Target, the archaeal large ribosomal subunit protein uL29: MAKSTAELRGLSVPELEGRLVEIKSDLARERALIASGTRAEKPSKIRGMRRMVARILTIISNKKAGVKVLK

Starting binder, a nanobody (VHH): DVQLVESGGGLVQPGGSLRLSCAASGRTSSRYSMGWFRQAPGKEREFVVAIDRRGRTNDAVSLEGRFTISRDNAKNTVYLQINSLRPEDTAVYYCASIELGFGPYFTGPDDFDYWGQGTLVTVSS

Here is the predicted structure of the unmutated complex.
């Protein structure tokens, strides 16, 4: 988990936005499988996906704001 | 649904190297991420390394880069290269898979959907 945060911070905003689309798609599919009864719910997995979405959004925001703050 | 079969475990000398294999069969897809966990006697199962369908990897920092994962998508197989083996690396090594394309960032055993039977690695002292 700690190493993955460092890797994400090294990505450009467009790359981070692509990663965001990926995990949102995974989250939607996981929810659909649970709703259809195909897969048992794993709350920690859902929570982890949501946490990763939030982390990516925070990194994107910091990259955009970091340029302005440094002025 | 998905069957995972590990191989390559055994007895090794300290400082040696070992390569484990995990073959996936059944309902496999390009959306699966795969990884390795290990469990030493009396310890909890711990995350080692994982790889997603695009080759992106995440490894446990405490293992100091001694564990390298690779993936052969044509064979639905992942490999674990273990270098500079130490007696504390003695454990049962488990292959696991998670139905997420972004899965290498999930390191909890409860997050993974399918598990192999495990292969024992013993590092003599």
């Amino acid at each position: 988990m700690a190493k993955s945060t460092a890797e994400l911070r090294g990505l450009s905003v467009p790359e981070l936005e692509g990663r965001l689309v990926e995990i949102k798609s995974d989250l939607a599919r996981e929810r659909a499988l649970i709703a259809s009864g195909t897969r048992a719910e794993k709350p920690s997995k859902i929570r982890g996906m949501r946490r990763m979405v939030a982390r990516i959004l925070t990194i994107i925001s910091n990259k955009k704001a970091g340029v302005k703050v440094l002025k | 649904d998905v069957q995972l079969v590990e191989s390559g475990g055994g007895l090794v000398q300290p400082g040696g190297s070992l390569r484990l294999s995990c073959a996936a069969s059944g309902r496999t897809s390009s959306r699966y991420s795969m990884g390795w966990f290990r469990q030493a006697p009396g310890k909890e199962r711990e995350f080692v390394v994982a790889i997603d369908r695009r080759g992106r990897t995440n490894d446990a920092v405490s293992l100091e880069g001694r564990f390298t994962i690779s993936r052969d998508n044509a064979k639905n197989t992942v490999y674990l290269q273990i270098n500079s083996l130490r007696p504390e690396d003695t454990a049962v090594y488990y292959c696991a898979s998670i139905e997420l394309g972004f899965g290498p960032y999930f390191t909890g055993p409860d997050d993974f959907d399918y598990w192999g039977q495990g292969t024992l690695v013993t590092v003599s002292s």

The site is mostly helical and rich in charge. On the target, Lys3, Ser4 and Glu7 lie near the N-terminus, and a helical stretch presents Arg19, Glu22, Ile23, Ser25, Asp26, Arg29 and Glu30. Arg39 and Lys42 sit in a loop, followed by Ser44, Lys45, Gly48, Met49 and Met52 on another helix.

Every structure and outcome here comes from computational prediction, with nothing measured. Numbering runs sequentially along each chain and follows no antibody scheme. Each trial mutates the running best, initially the starting nanobody, which cannot be placed reliably on the target.

Trial 1 puts tryptophan in place of Phe112 in CDR3, whose contacts are unknown for lack of a starting pose. The modelled interface improves, and the mutation is kept. Trp112 forms a backbone hydrogen bond to the target's Lys42. That bond needs no indole, so the larger ring may help indirectly by settling the loop.

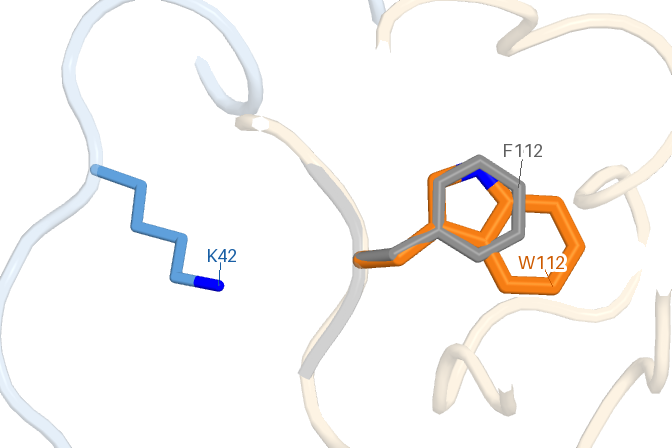
Tryptophan (orange) in place of Phe112 (gray), with the target's Lys42 in blue. Here and below, any dashes link polar atoms that lie close in one sampled model; some don't hold up in repeat predictions, and the text doesn't count them.

Trial 2 combines leucine in place of Glu99 with glycine in place of Thr107, both in CDR3. Glu99 forms salt bridges with the target's Arg29 and Arg39, while Thr107 has no consistent partner. Predicted affinity falls sharply, and both mutations are dropped. The nanobody no longer has a dependable pose. Losing the charge pairs is a likely cause, though glycine may also loosen the loop.

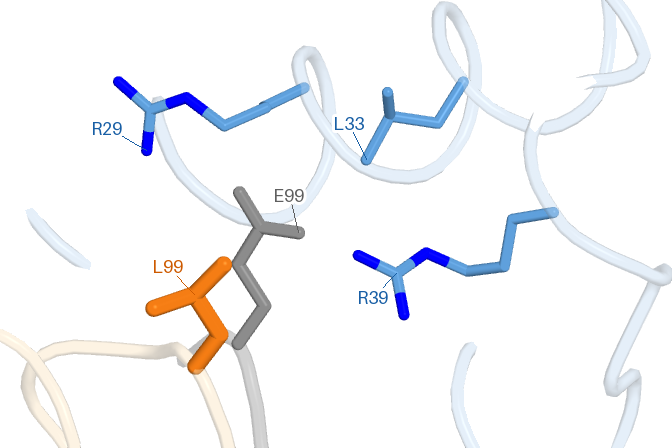
Leucine in place of Glu99, with target residues Arg29, Leu33 and Arg39.

Trial 3 tries glycine in place of Arg31, a CDR1 residue that lies against the target's Arg29 despite their shared positive charge. Predicted affinity decreases, so Arg31 stays. The variant's placement is uncertain, which suggests that the long side chain, or the firmer backbone that comes with it, is worth more than relief from repulsion.

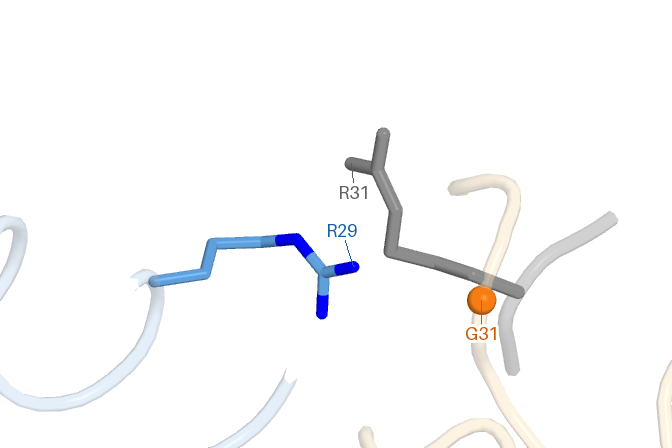
Glycine in place of Arg31, beside the target's Arg29.

Trial 4 introduces histidine in place of Gly101 in CDR3, where glycine offers only a backbone hydrogen bond to the target's Asp26. Predicted affinity rises, and His101 joins the running best. It keeps that bond, adds another to Asp26, and rests against both Glu22 and Asp26. The binder's Arg31 also gains a hydrogen bond to target Ser25. A ring that can donate hydrogen bonds seems well suited to this acidic patch.

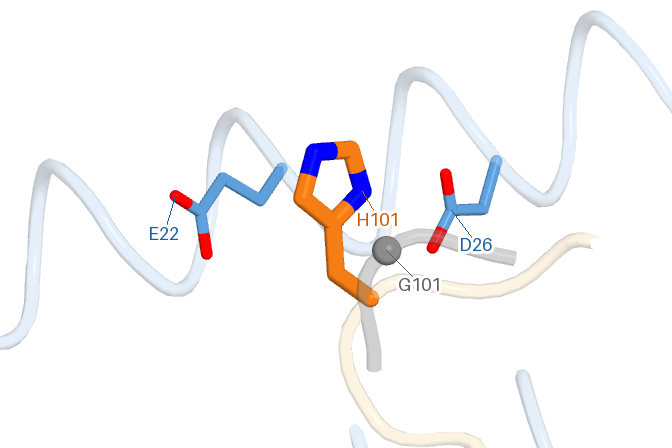
Histidine in place of Gly101, with target residues Glu22 and Asp26.

Trial 5 pairs tryptophan in place of Arg56 in CDR2 with histidine in place of Tyr105 in CDR3. Arg56 forms a salt bridge with the target's Glu7 but presses against the like-charged Arg19; Tyr105 touches Ser4 and hydrogen bonds to Glu7. The modelled interface improves, and both are carried forward. Trp56 covers the target's Lys3, Ser4 and Glu7, while His105 hydrogen bonds to Ser4 and reaches Met52. The binder's Phe102 gains contact with Glu22, although Arg31 loses its bonds to Ser25 and Asp26. Less repulsion and a better fit near Ser4 could both contribute.

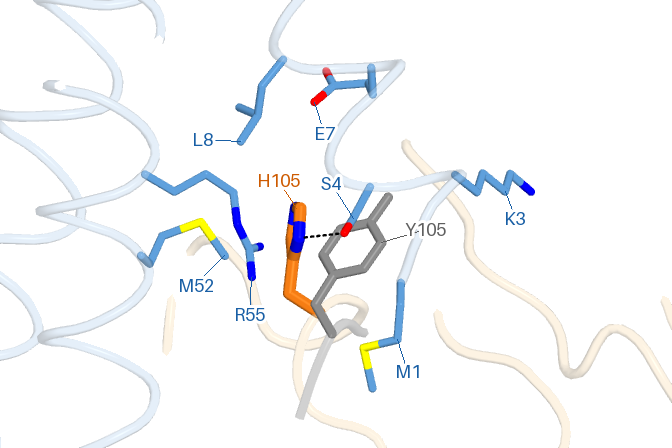
Histidine in place of Tyr105, with target residues including Ser4, Glu7 and Met52.

Trial 6 places tyrosine in place of Trp56, which lies across the target's Lys3, Ser4 and Glu7. Predicted affinity is essentially unchanged, and the running best keeps tryptophan. Tyr56 retains only the Glu7 contact, while the binder's Arg31 and Glu99 gain salt bridges to Asp26 and Arg29, respectively. Either these compensate, or the indole's wider coverage adds little.

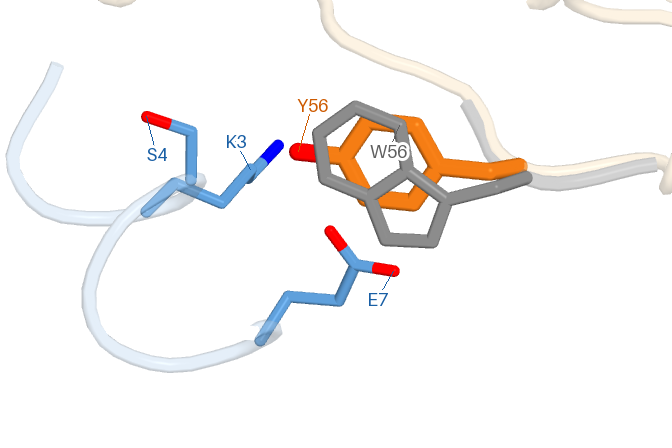
Tyrosine in place of Trp56, with target residues Lys3, Ser4 and Glu7.

Trial 7 tests phenylalanine in place of His105, which hydrogen bonds to the target's Ser4 and touches Met52. Predicted affinity falls, and histidine remains. Phe105 contacts Ser4, Met52 and Arg55, but its ring cannot make the hydrogen bond. Since new polar contacts from the binder's Arg31, Trp56 and Glu99 do not rescue it, a polar group probably matters at this position.

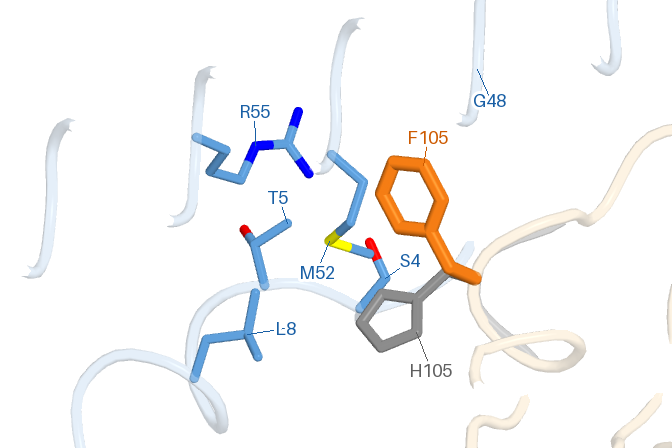
Phenylalanine in place of His105, with target residues including Ser4, Met52 and Arg55.

Trial 8 brings serine in place of Asp59 in CDR2 and tyrosine in place of Asp113 in CDR3. Asp59 pairs with the target's Lys3; Asp113 bridges to Arg39, Lys42 and Lys45 while sitting near the like-charged Glu30. The modelled interface deteriorates badly, and neither is kept. No reliable pose emerges. Removing acids from separate basic patches plausibly explains this, though their shares cannot be separated.

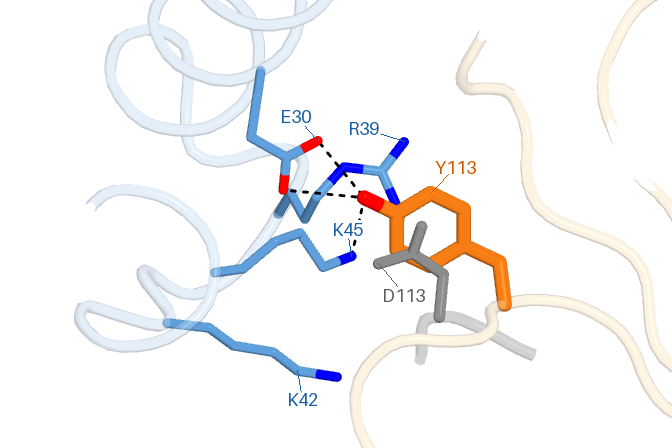
Tyrosine in place of Asp113, with target residues Glu30, Arg39, Lys42 and Lys45.

Trial 9 reverses a CDR2 charge, with glutamate in place of Arg54, which rests against the target's positively charged Arg19. Predicted affinity decreases, so arginine is retained. Glu54 only grazes Arg19 and forms no salt bridge. The binder's Phe102 loses contact with Glu22, while Phe106 gains contact with Lys45. Arginine's reach may matter, and an acid may be unwelcome near the target's Glu22.

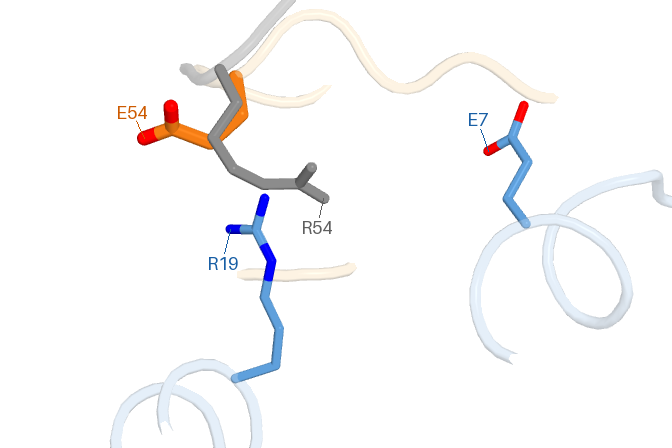
Glutamate in place of Arg54, with target residues Glu7 and Arg19.

Trial 10 uses asparagine in place of Trp56 and, in CDR3, serine in place of Asp110. Trp56 spans the target's Lys3, Ser4 and Glu7, whereas Asp110 only brushes Lys42. Predicted affinity increases, and both enter the running best. Asn56 contacts Glu7, Ser110 skims Lys42 and Ser44, and the binder's Glu99 settles against Arg29. These contacts do not clearly explain the gain, but position 56 evidently can do without a large ring.

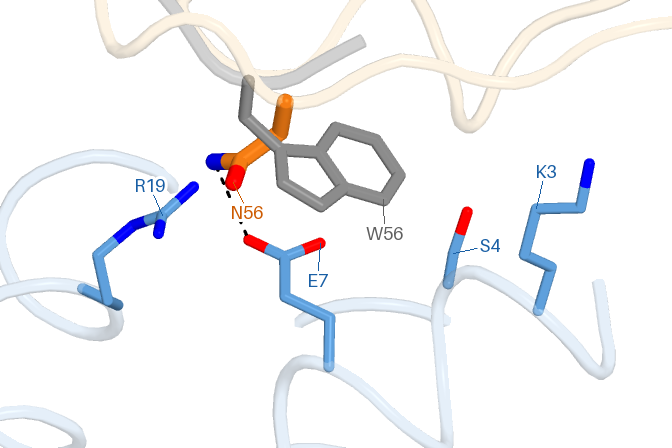
Asparagine in place of Trp56, with target residues Lys3, Ser4, Glu7 and Arg19.

Trial 11 has asparagine in place of Tyr32 in CDR1 and serine in place of Pro104 in CDR3. Neither original residue consistently touches the target. The modelled interface improves, and both mutations are adopted. The new residues make no lasting contact either. Elsewhere, the binder's Arg31 gains packing against Asp26, while Arg54, Glu99 and Phe102 lose packing against Arg19, Arg29 and Met52, respectively. An effect on loop shape is possible, but the contacts leave the cause open.

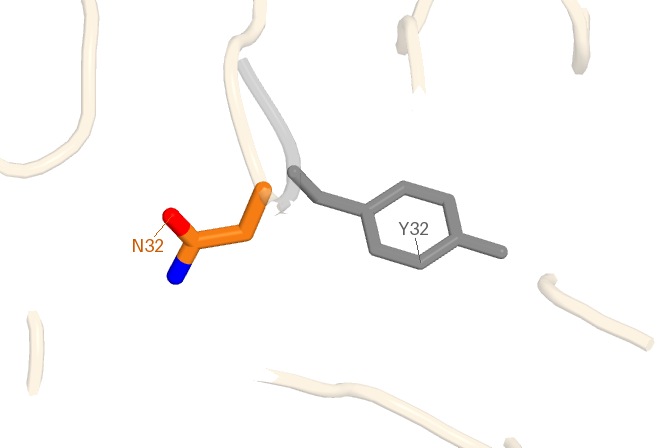
Asparagine in place of Tyr32, with no target residue near enough to show.

Trial 12 combines glycine in place of Asp59 with isoleucine in place of Phe106 in CDR3. Asp59 pairs with the target's Lys3, and Phe106 lies over Lys45, Gly48 and Met49. Predicted affinity falls steeply, and the pair is discarded. Neither replacement holds a target contact, and the binder's His105 trades Ser4 and Glu7 for Met52. Isoleucine probably cannot cover the surface at Gly48 as a flat ring does, but the lost salt bridge could matter as much.

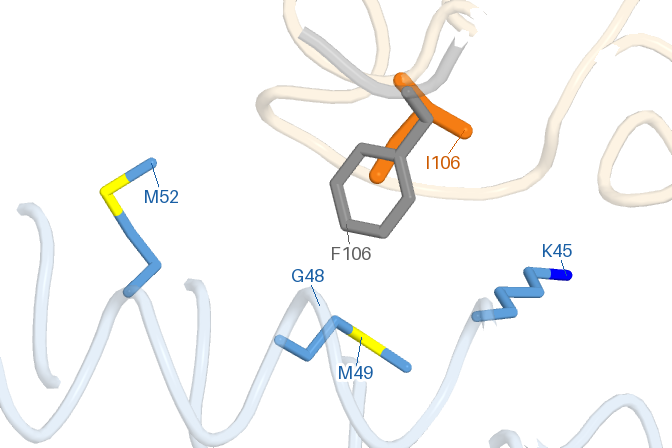
Isoleucine in place of Phe106, with target residues Lys45, Gly48, Met49 and Met52.

Trial 13 puts tyrosine in place of Glu99, the salt bridge partner of the target's Arg29 and Arg39. The modelled interface deteriorates severely, so glutamate stays. Tyr99 leans on Arg29 without replacing the charge pairs, and the binder's Arg31, Phe102 and His105 also lose contacts. As a single mutation, this is more direct evidence than trial 2 that the position favors negative charge.

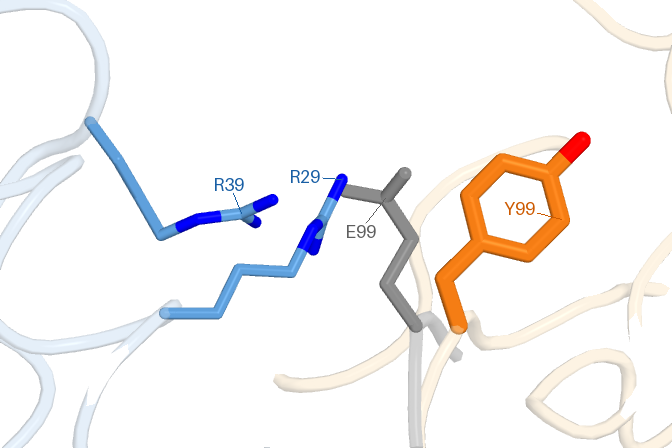
Tyrosine in place of Glu99, with target residues Arg29 and Arg39.

Trial 14 tries leucine in place of Phe102 and threonine in place of Asp113, both in CDR3. Phe102 sits against the target's Arg19, Glu22 and Ile23, and Asp113 engages Arg39, Lys42 and Lys45. Predicted affinity decreases greatly, and neither goes forward. Leu102 exchanges Ile23 for Met52, Thr113 scarcely reaches Lys45, and the binder's Trp112 loses its backbone bond to Lys42. The missing acid is a strong suspect, though leucine may add to the loss.

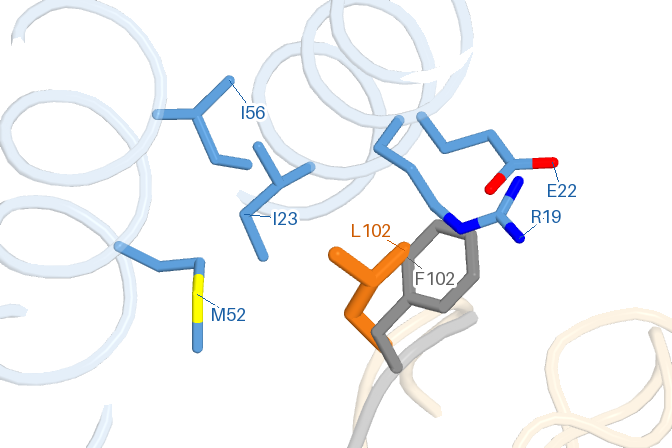
Leucine in place of Phe102, with target residues including Arg19, Glu22, Ile23 and Met52.

Trial 15 introduces lysine in place of His101 and tryptophan in place of Phe102. His101 contacts the target's Glu22 and Asp26, and Phe102 contacts Arg19, Glu22 and Ile23. Predicted affinity falls, leaving the running best as it is. Lys101 gains a salt bridge to Asp26 and Trp102 a hydrogen bond to Glu22. However, the binder's Arg54 loses its bridge to Glu22, and Arg31 loses its Ser25 bond and Asp26 packing. The newcomers may be competing with their neighbors for the same acids.

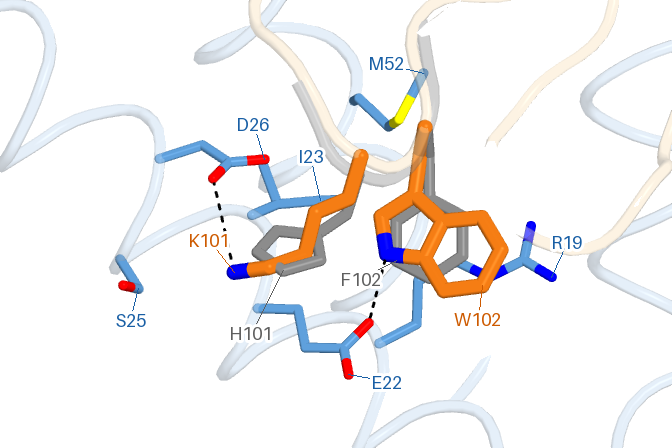
Lysine in place of His101 and tryptophan in place of Phe102, with target residues including Arg19, Glu22, Ile23 and Asp26.

Trial 16 pairs threonine in place of Arg31 with phenylalanine in place of His101. Arg31 bonds to the target's Ser25, bridges to Asp26 and lies against Arg29; His101 touches Glu22 and hydrogen bonds to Asp26. There is a large decrease in predicted affinity, and both are rejected. Thr31 has no stable contact, while Phe101 keeps the packing and backbone bond but lacks histidine's additional hydrogen bond. Stripping polar partners from around Asp26 is the likely cost.

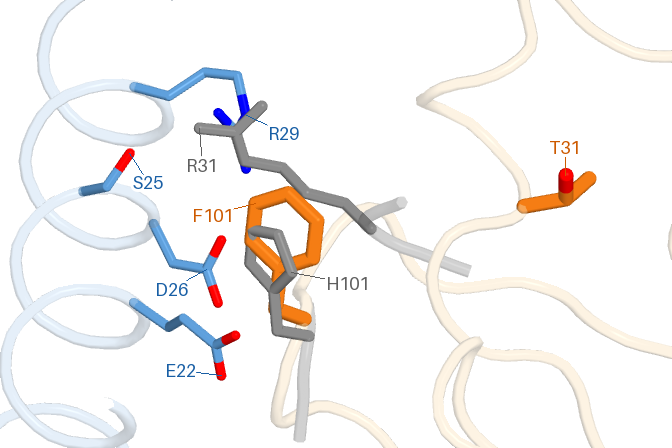
Threonine in place of Arg31 and phenylalanine in place of His101, with target residues Glu22, Ser25, Asp26 and Arg29.

Trial 17 tests phenylalanine in place of Asp111, a CDR3 residue that hydrogen bonds to the target's Ser44 and the backbone of Lys45. The modelled interface deteriorates markedly, and aspartate remains. Phe111 touches both residues but bonds to neither, and the binder's Phe106 loses contact with Lys45. A small acceptor probably suits this spot, where the target's loop turns into a helix.

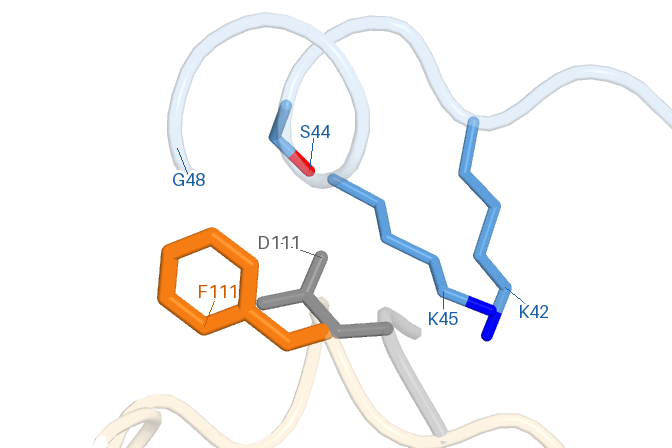
Phenylalanine in place of Asp111, with target residues Lys42, Ser44, Lys45 and Gly48.

Trial 18 uses serine in place of Asn58, a CDR2 residue in only glancing contact with the target's Lys3. Predicted affinity falls sharply, so asparagine is kept. The variant cannot be positioned with confidence. So faint a contact does not explain the result; Asn58 may instead support the shape of CDR2.

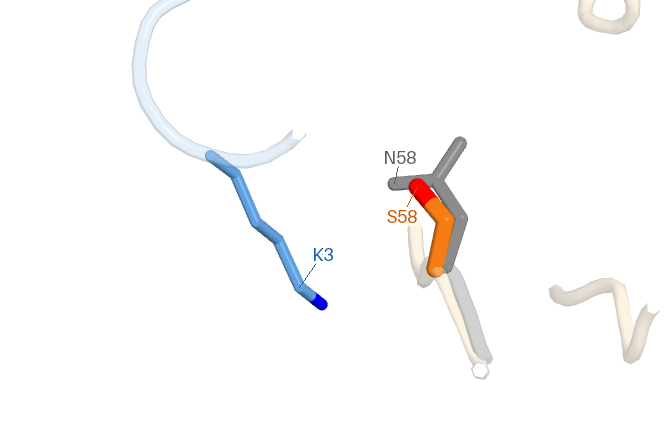
Serine in place of Asn58, overlaid on the running best's pose beside the target's Lys3.

Trial 19 combines isoleucine in place of Arg31 with threonine in place of Asn58. Arg31 engages the target's Ser25, Asp26 and Arg29, while Asn58 just brushes Lys3. Predicted affinity decreases steeply, and neither is retained. There is no trustworthy pose to inspect. Both positions have proved sensitive when changed alone, so either mutation could be responsible.

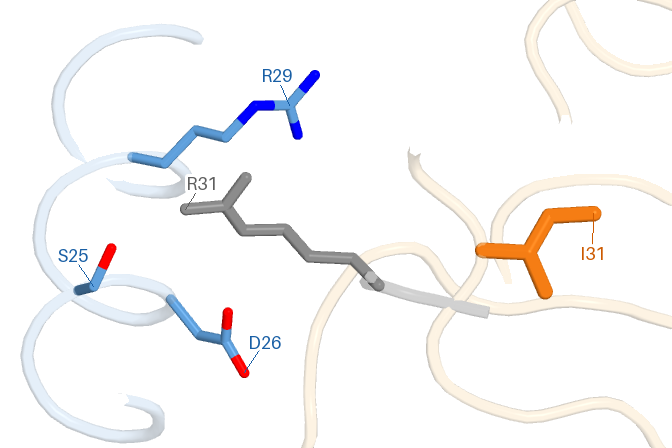
Isoleucine in place of Arg31, overlaid on the running best's pose with target residues Ser25, Asp26 and Arg29.

The best design overall is the one from trial 11: DVQLVESGGGLVQPGGSLRLSCAASGRTSSRNSMGWFRQAPGKEREFVVAIDRRGNTNDAVSLEGRFTISRDNAKNTVYLQINSLRPEDTAVYYCASIELHFGSHFTGPSDWDYWGQGTLVTVSS

It differs from the start by carrying Asn32, Asn56, His101, Ser104, His105, Ser110 and Trp112. Its predicted affinity is far higher, and its interface is modelled with confidence.

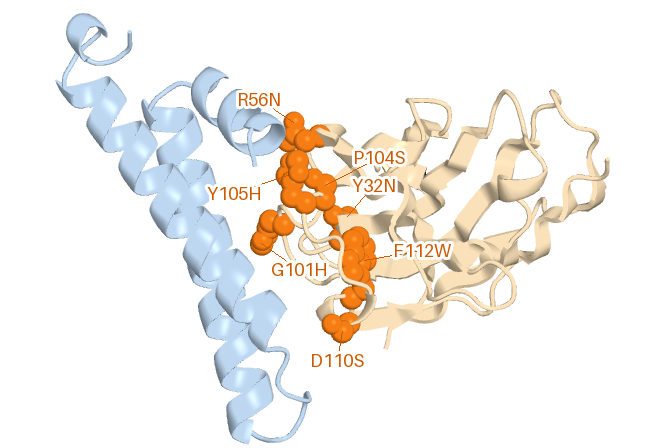
The final complex, with the target pale blue, the binder pale orange and side chains that differ from the start as orange spheres.

For this target, the predictions favor a binder that matches each charged patch, mainly through CDR3. On the binder, that means acids: Glu99 facing the target's Arg29 and Arg39, and Asp111 accepting hydrogen bonds at Ser44 and Lys45. Asp113, facing Arg39, Lys42 and Lys45, and Asp59, facing Lys3, also look important, although they were changed only in pairs. The target's acidic Glu22 and Asp26 are best served by the binder's Arg31, Arg54 and His101.

Around those charges, the models favor the binder's Phe102 against target Ile23, Phe106 over Gly48 and Met49, and a polar ring, His105, near Ser4 and Glu7. The binder's Ile98 and Leu100 add packing against Lys45 but were never varied. Its Trp112 and Asn58 matter more than their contacts suggest, while position 56 accepts quite different side chains.

The predictions argue against trading the interface's charged or hydrogen bonding residues for hydrophobic bulk, or replacing an arginine merely because it sits near another. They also give little reason to add polar contacts that displace existing ones, or to assume that a residue with almost no target contact is free to change.